The starting design was a minibinder of 89 residues, modelled against a bacterial 3-demethylubiquinone-9 3-methyltransferase domain protein.

Target: MALINPHINFNGNAEEAFTFYKSVFGGEFAKIIRFKDLASPEFPVAKKVRNKIMHIALPIGKYNMLMANDVPEAMGRTNEK

Starting design: ESEKEKLLEKLMEKYEKIAEKIEKKAKESGGKGSGIVKILLKLIEQLMKKQAKLIEEDPSEEDLEELKNAFENADEIEVGGATIKFEVE

The two are predicted to dock like this:
């Protein structure tokens, strides 16, 4: 059976959005990673983006996972690899 | 054919109920018409359409792979200040 998983790129408000989505679908976030969770002395994270979402996942049915991240472009637009 | 029609009907009913719930929750939060609400409504519409296409096409494994690539390479959807794309497993 094919699984279709939507992914959303937000410009800074992913947490606000997913808090609302959780209220609609119920359940708990399967994963939540913020940019600060990846910070280290060698790779510090700017204060402006520390709490923004690098990855968040919310199950919205048996086979669908709603996923998202904030775009740190500027939060400007950046293509990070 | 009759089985596909029944599945499509159930899918449409499910979508309608989800959309109603989204609207109700948006109204309760005072965020009716906000970007995050528009994003979810668009996303659910597209998810329903893609699932309906899978039911209607009933693809072979080979054709499914082509459809999977089409979904993943489709244009990103811009709505509510965000972009949406779909991955198929």
């Amino acid at each position: 059976m094919a699984l279709i998983n939507p992914h959303i790129n937000f410009n800074g408000n992913a947490e606000e959005a997913f808090t609302f989505y959780k209220s609609v679908f119920g359940g708990e976030f399967a994963k939540i990673i913020r940019f600060k969770d990846l910070a280290s002395p060698e790779f510090p994270v700017a204060k402006k983006v520390r709490n923004k979402i690098m990855h968040i996942a919310l199950p919205i049915g048996k086979y669908n996972m709603l996923m998202a991240n904030d775009v740190p472009e500027a939060m400007g637009r950046t293509n990070e690899k | 054919e009759s089985e596909k029609e029944k599945l499509l009907e159930k899918l449409m009913e499910k979508y309608e109920k989800i959309a109603e719930k989204i609207e109700k929750k948006a109204k309760e939060s005072g965020g009716k018409g906000s970007g995050i609400v528009k994003i979810l409504l668009k996303l659910i519409e597209q998810l329903m359409k893609k699932q309906a296409k899978l039911i209607e096409e009933d693809p072979s494994e080979e054709d499914l792979e082509e459809l999977k690539n089409a979904f993943e390479n489709a244009d990103e959807i811009e709505v509510g200040g965000a972009t949406i794309k779909f991955e198929v497993e």

The binder's second strand paired with the target's Leu3 to Asn9, while its first two helices covered a largely hydrophobic face including the target's Ile8, Phe20, Tyr21 and Phe25. Nothing was assayed, and all structures and effects on binding are model predictions. Each mutant was built on the baseline, the best design so far, and replaced it only if predicted to bind better.

## Mutant 1

A26E, L40M, K50F and F86L sharply reduced predicted binding. No reliable pose emerged. Binder Leu40, in helix 2, had rested against target Tyr21 and Phe25, and binder Phe86 against target Ile4 and Pro6, so both hydrophobic patches may have suffered.

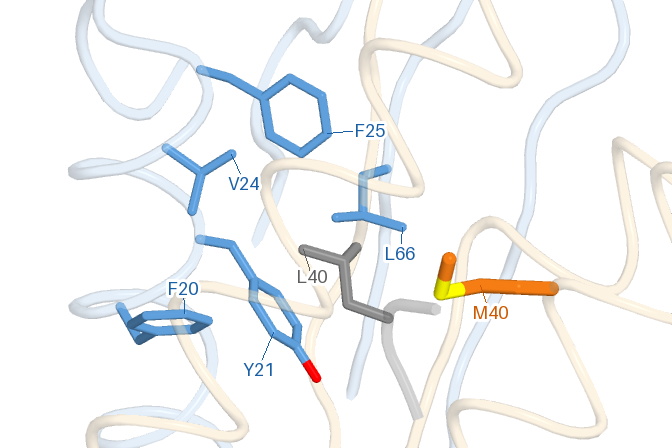
L40M overlaid on the earlier pose near target Tyr21 and Phe25, with the old side chain gray, the new orange and target residues blue. Dashes in these pictures mark polar contacts in a single prediction; some don't hold up in repeat predictions, and the text doesn't count them.

## Mutant 2

S29I, L40A, F71A and I84Y were strongly disfavored by the calculation. The complex could not be placed with confidence. Only Leu40 had made substantial target contact, and alanine would probably leave a cavity there.

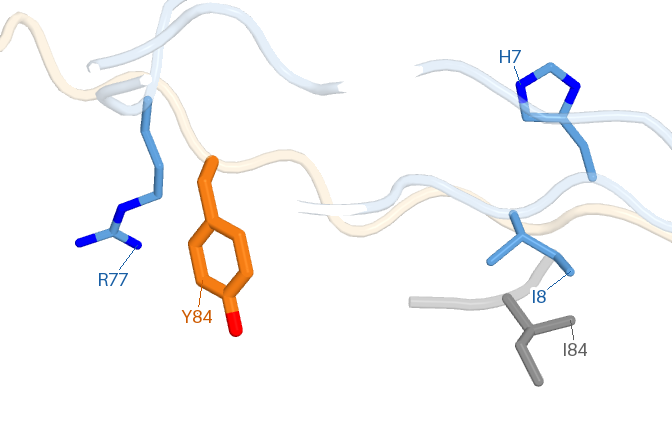
I84Y overlaid on the earlier pose, with target His7, Ile8 and Arg77.

## Mutant 3

I22R, A26G, L40K and E89Y were predicted to impair binding severely. The pose was uncertain. Lysine at 40 would bring charge against the target's aromatic rings, and glycine could have loosened helix 1.

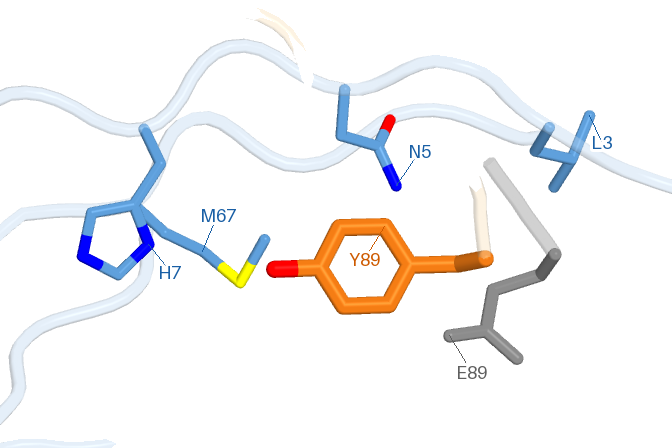
E89Y with target Leu3, Asn5, His7 and Met67.

## Mutant 4

With K25N, I39M, I44N and A82L, predicted binding fell steeply. No dependable pose remained. The asparagines replaced binder side chains that had covered target Phe20, Ser23 and Val24 (Lys25) and Phe25 (Ile44), plausibly sacrificing nonpolar surface.

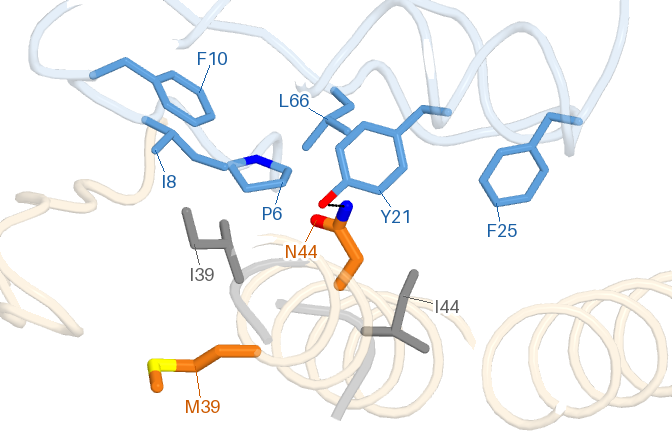
I39M and I44N with target Ile8, Phe10 and Phe25.

## Mutant 5

G35K, I36L, Q51E and E87N improved predicted binding, and this became the baseline. In helix 2, Leu36 stayed against target Glu16 and Ala17 but traded Phe20 for Tyr21. Glu51 kept the hydrogen bond to target Asn64, and Asn87 the backbone pairing with target Asn5. Lys35 made no lasting contact, though replacing glycine may have steadied the helix. No substitution can be credited alone.

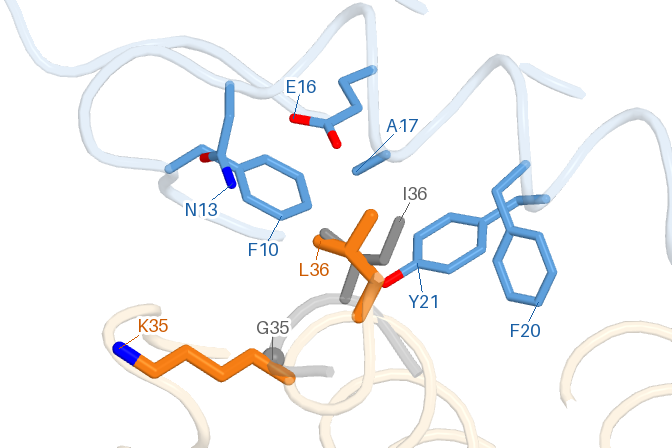
I36L and G35K with target Glu16, Ala17, Phe20 and Tyr21.

## Mutant 6

L54W, N87L and E89G left predicted binding essentially unchanged, so the baseline stood. Trp54 in helix 2 reached target Met1 and Ala2, while Gly89 lost side-chain contact with target Leu3. Positions 87 and 89 both kept their strand pairing, which uses backbone atoms.

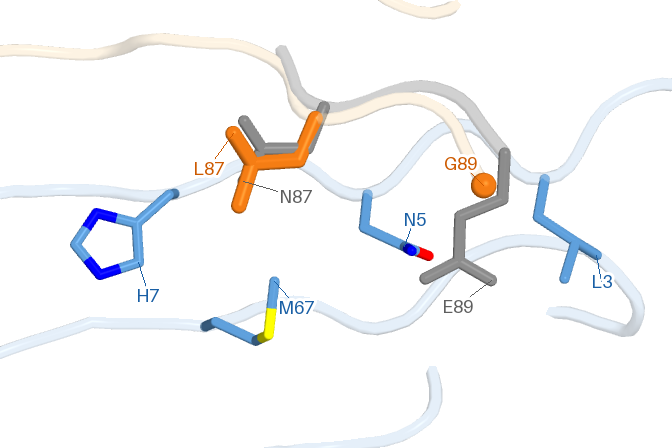
N87L and E89G with target Leu3 and Asn5.

## Mutant 7

The calculation heavily disfavored I22L, L47H and K68I. It found no convincing pose. Leu47 in helix 2 had sat among target Ile4, Pro6 and Asn64, where a polar ring may fit poorly; Lys68 in helix 3 had touched target Ala2.

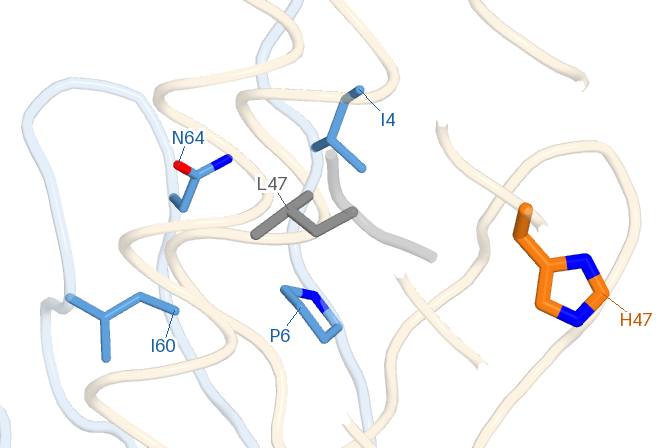
L47H overlaid on the earlier pose, with target Ile4, Pro6, Ile60 and Asn64.

## Mutant 8

Y15F, K25M and I39V greatly reduced predicted binding. Although the changes were modest, the pose became unreliable. Binder Lys25 had lain across the target helix and Ile39 against target Ile8, but those contacts do not explain so large a loss.

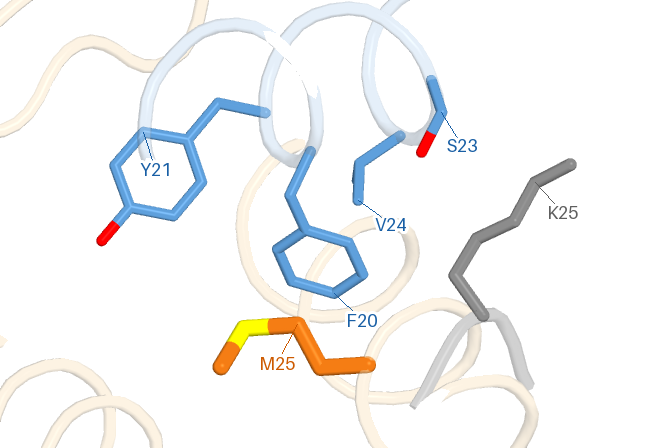
K25M overlaid on the earlier pose, with target Phe20, Ser23 and Val24.

## Mutant 9

K21H, A26M, L47Q and E89R were predicted to impair binding badly. The binder had no well-defined placement. Glutamine put a polar group at Leu47's mostly nonpolar site, and histidine may have been too short to keep binder Lys21's hydrogen bond to the backbone of target Val24.

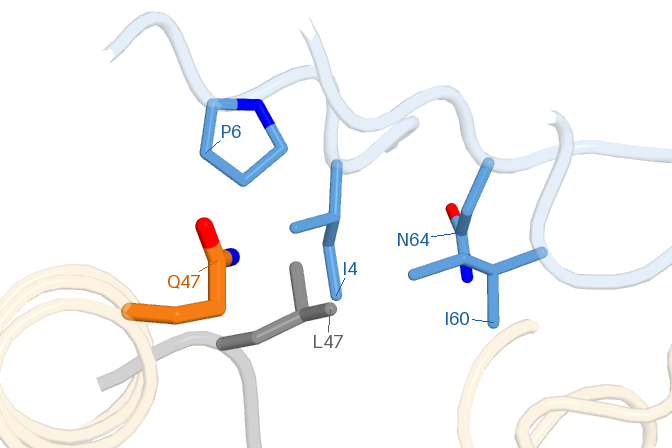
L47Q with target Ile4, Pro6, Ile60 and Asn64.

## Mutant 10

Predicted binding dropped sharply with K25R, L43V and I84T. Binder Arg25 added a hydrogen bond to target Ser23, and Thr84 made backbone bonds with target Asn5 and His7. However, the shorter Val43 in helix 2 no longer reached target Leu66, and the binder's strand end lost side-chain contact with target Leu3 and Ile4. The added bonds apparently could not offset thinner packing.

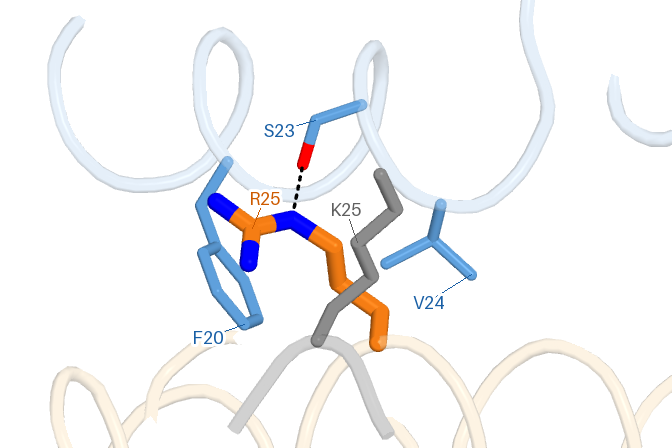
K25R with target Phe20, Ser23 and Val24.

## Mutant 11

K25I, L43I and E89Q were strongly disfavored by the calculation. Binder Ile25 retained only target Phe20, Ile43 kept target Ile8 but lost Pro6 and Leu66, and Gln89 came away from target Leu3. With the interface thinning throughout, no single cause can be assigned.

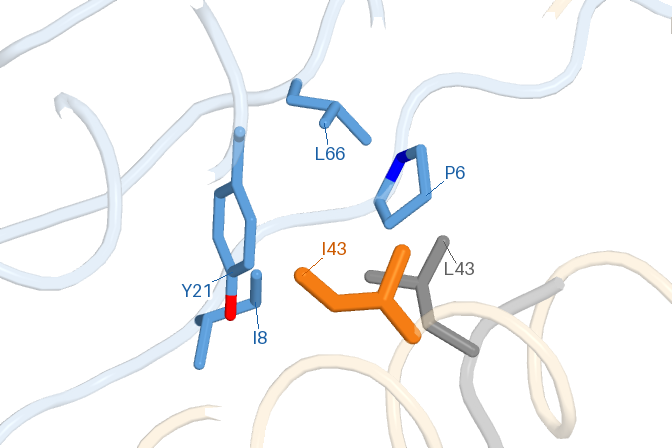
L43I with target Pro6, Ile8, Tyr21 and Leu66.

## Mutant 12

I44E, F71M and F86A reduced predicted binding drastically. No credible pose was found. Alanine removed the binder ring covering target Ile4 and Pro6, and glutamate placed a charge near target Phe25; either could have been costly.

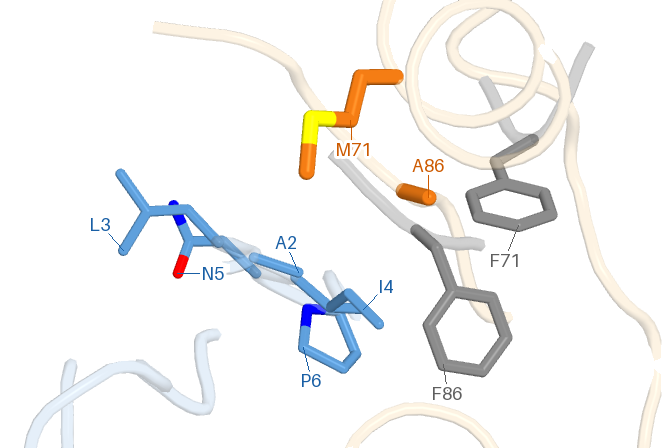
F86A and F71M with target Ala2 through Pro6.

## Mutant 13

L43P, L47M, E76P and K85T were predicted to impair binding. Pro43 kept target Pro6 but lost Ile8 and Leu66, and probably strained helix 2. Met47 preserved leucine's contacts and added target Ile60. Thr85 stayed paired with target His7 but lost side-chain contact, while Pro76, in a loop, remained off the interface.

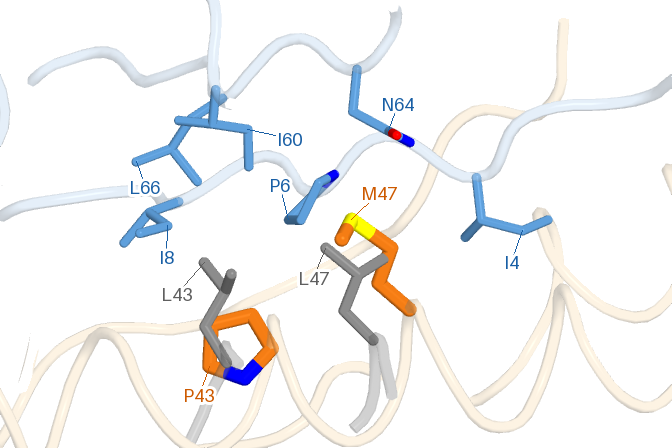
L47M and L43P with target Ile4, Pro6, Ile8, Ile60 and Leu66.

## Mutant 14

K21R, L36F and L43I were favored by the calculation and formed the new baseline. Phe36 kept leucine's contacts and extended to target Phe10 and Asn13, suggesting that the site had room for a ring, though this substitution was not tested alone. Binder Arg21 preserved the bond to target Val24. Ile43 held target Pro6, Ile8 and Leu66, so its losses in mutant 11 seem to have depended on context.

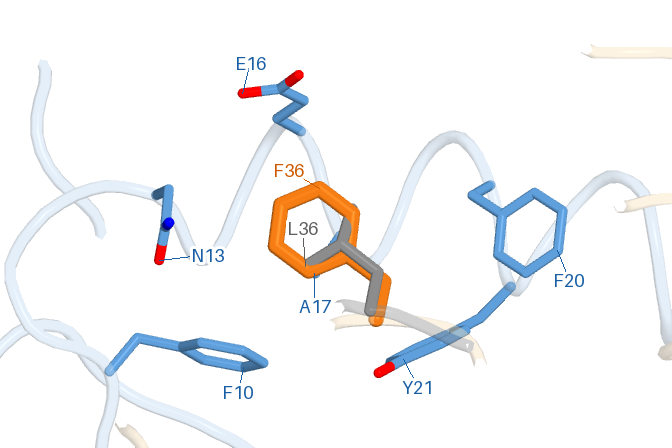
L36F with target Phe10, Asn13, Glu16, Ala17 and Tyr21.

## Mutant 15

R21F, A82S and F86H greatly reduced predicted binding. The pose shifted, and binder His86 paired with target Asn9 instead of covering Ile4 and Pro6. Binder Phe21 touched target Phe25 but lost the bond to Val24, and Ser82 left target Phe10. Making the strand more polar may have let it slip.

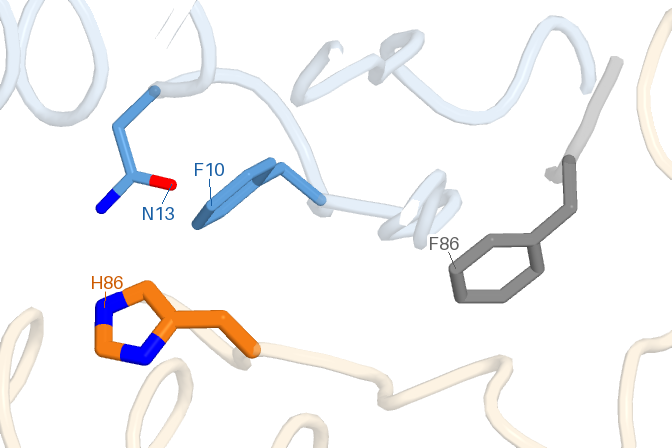
F86H, with the old binder overlaid on the new pose, near target Phe10 and Asn13.

## Mutant 16

I39W, K50F, V88A and E89F were predicted to impair binding substantially. Binder Trp39 exchanged target Ile8 for Phe10, perhaps displacing Phe36, which lost that contact. Ala88 only grazed target Ile4, which valine had covered. Phe50 and Phe89 gained no new partners, and binder Glu51 lost its bond to target Asn64.

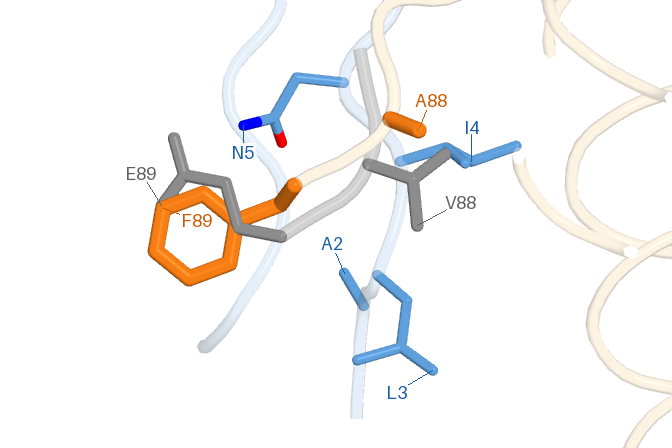
E89F and V88A with target Ala2, Leu3, Ile4 and Asn5.

## Mutant 17

With L40I, I84Y, N87L and V88L, predicted binding was much reduced. Binder Ile40 traded target Val24 for Leu66, and Leu88 largely withdrew from target Ile4. Tyr84 gained target Ile8, and Leu87 kept its pairing. These small shifts hardly account for the size of the loss.

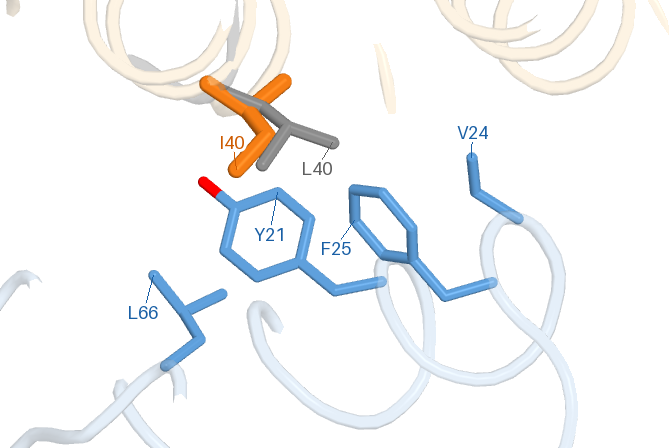
L40I with target Tyr21, Val24, Phe25 and Leu66.

## Mutant 18

F36Y, A82W and T83S left predicted binding about unchanged, and the baseline was kept. Binder Tyr36 added hydrogen bonds to target Asn13 and Glu16, Trp82 to target Asn11, and Ser83 to target Asn9. The cost of desolvating these groups, with lost packing at binder Ile39 and Leu40, may have cancelled any gain.

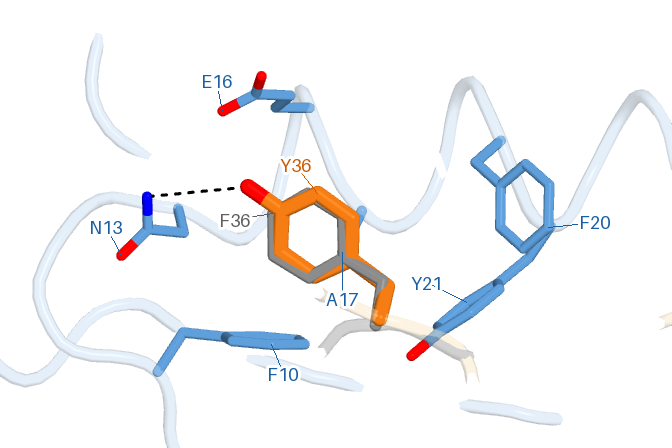
F36Y with target Phe10, Asn13, Glu16 and Tyr21.

## The resulting design

The best design was mutant 14, carrying K21R, G35K, I36F, L43I, Q51E and E87N. Its interface was modelled with confidence, and predicted binding was greatly improved over the start.

Final design: ESEKEKLLEKLMEKYEKIAERIEKKAKESGGKGSKFVKILLKIIEQLMKKEAKLIEEDPSEEDLEELKNAFENADEIEVGGATIKFNVE

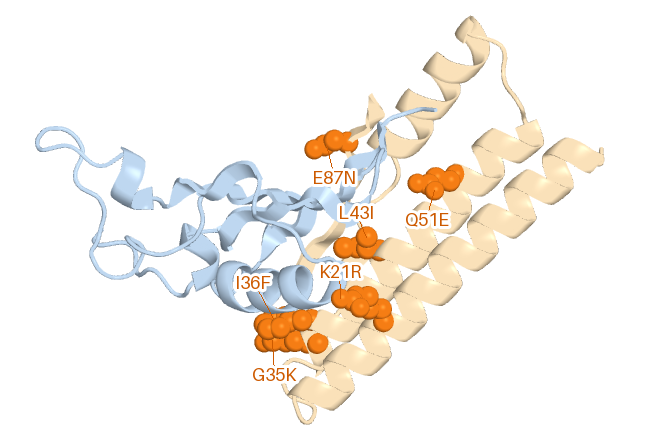
The final complex, with the target pale blue, the binder pale orange and side chains differing from the start as orange spheres.

## What the target wants

The predictions favored a binder strand paired with target Leu3 to Asn9, with Phe86 and Val88 covering target Ile4. The pairing tolerated different side chains at binder positions 87 and 89. In helix 2, they favored an aromatic ring at 36 near target Phe10 and Tyr21, and aliphatic side chains along the hydrophobic face: Ile39, Leu40, leucine or isoleucine at 43, and Leu47. Glu51 supplied a hydrogen bond to target Asn64. In helix 1, long basic residues suited the target's helix, with lysine or arginine at 21 and lysine at 25.

The calculation disfavored mutants with polar residues at binder positions 40, 44, 47 or 86, valine or proline at 43, or any tested replacement of Lys25, Ile39, Leu40 or Phe86. Extra hydrogen bonds did not reliably help. Because substitutions always came in groups, these preferences remain inferences.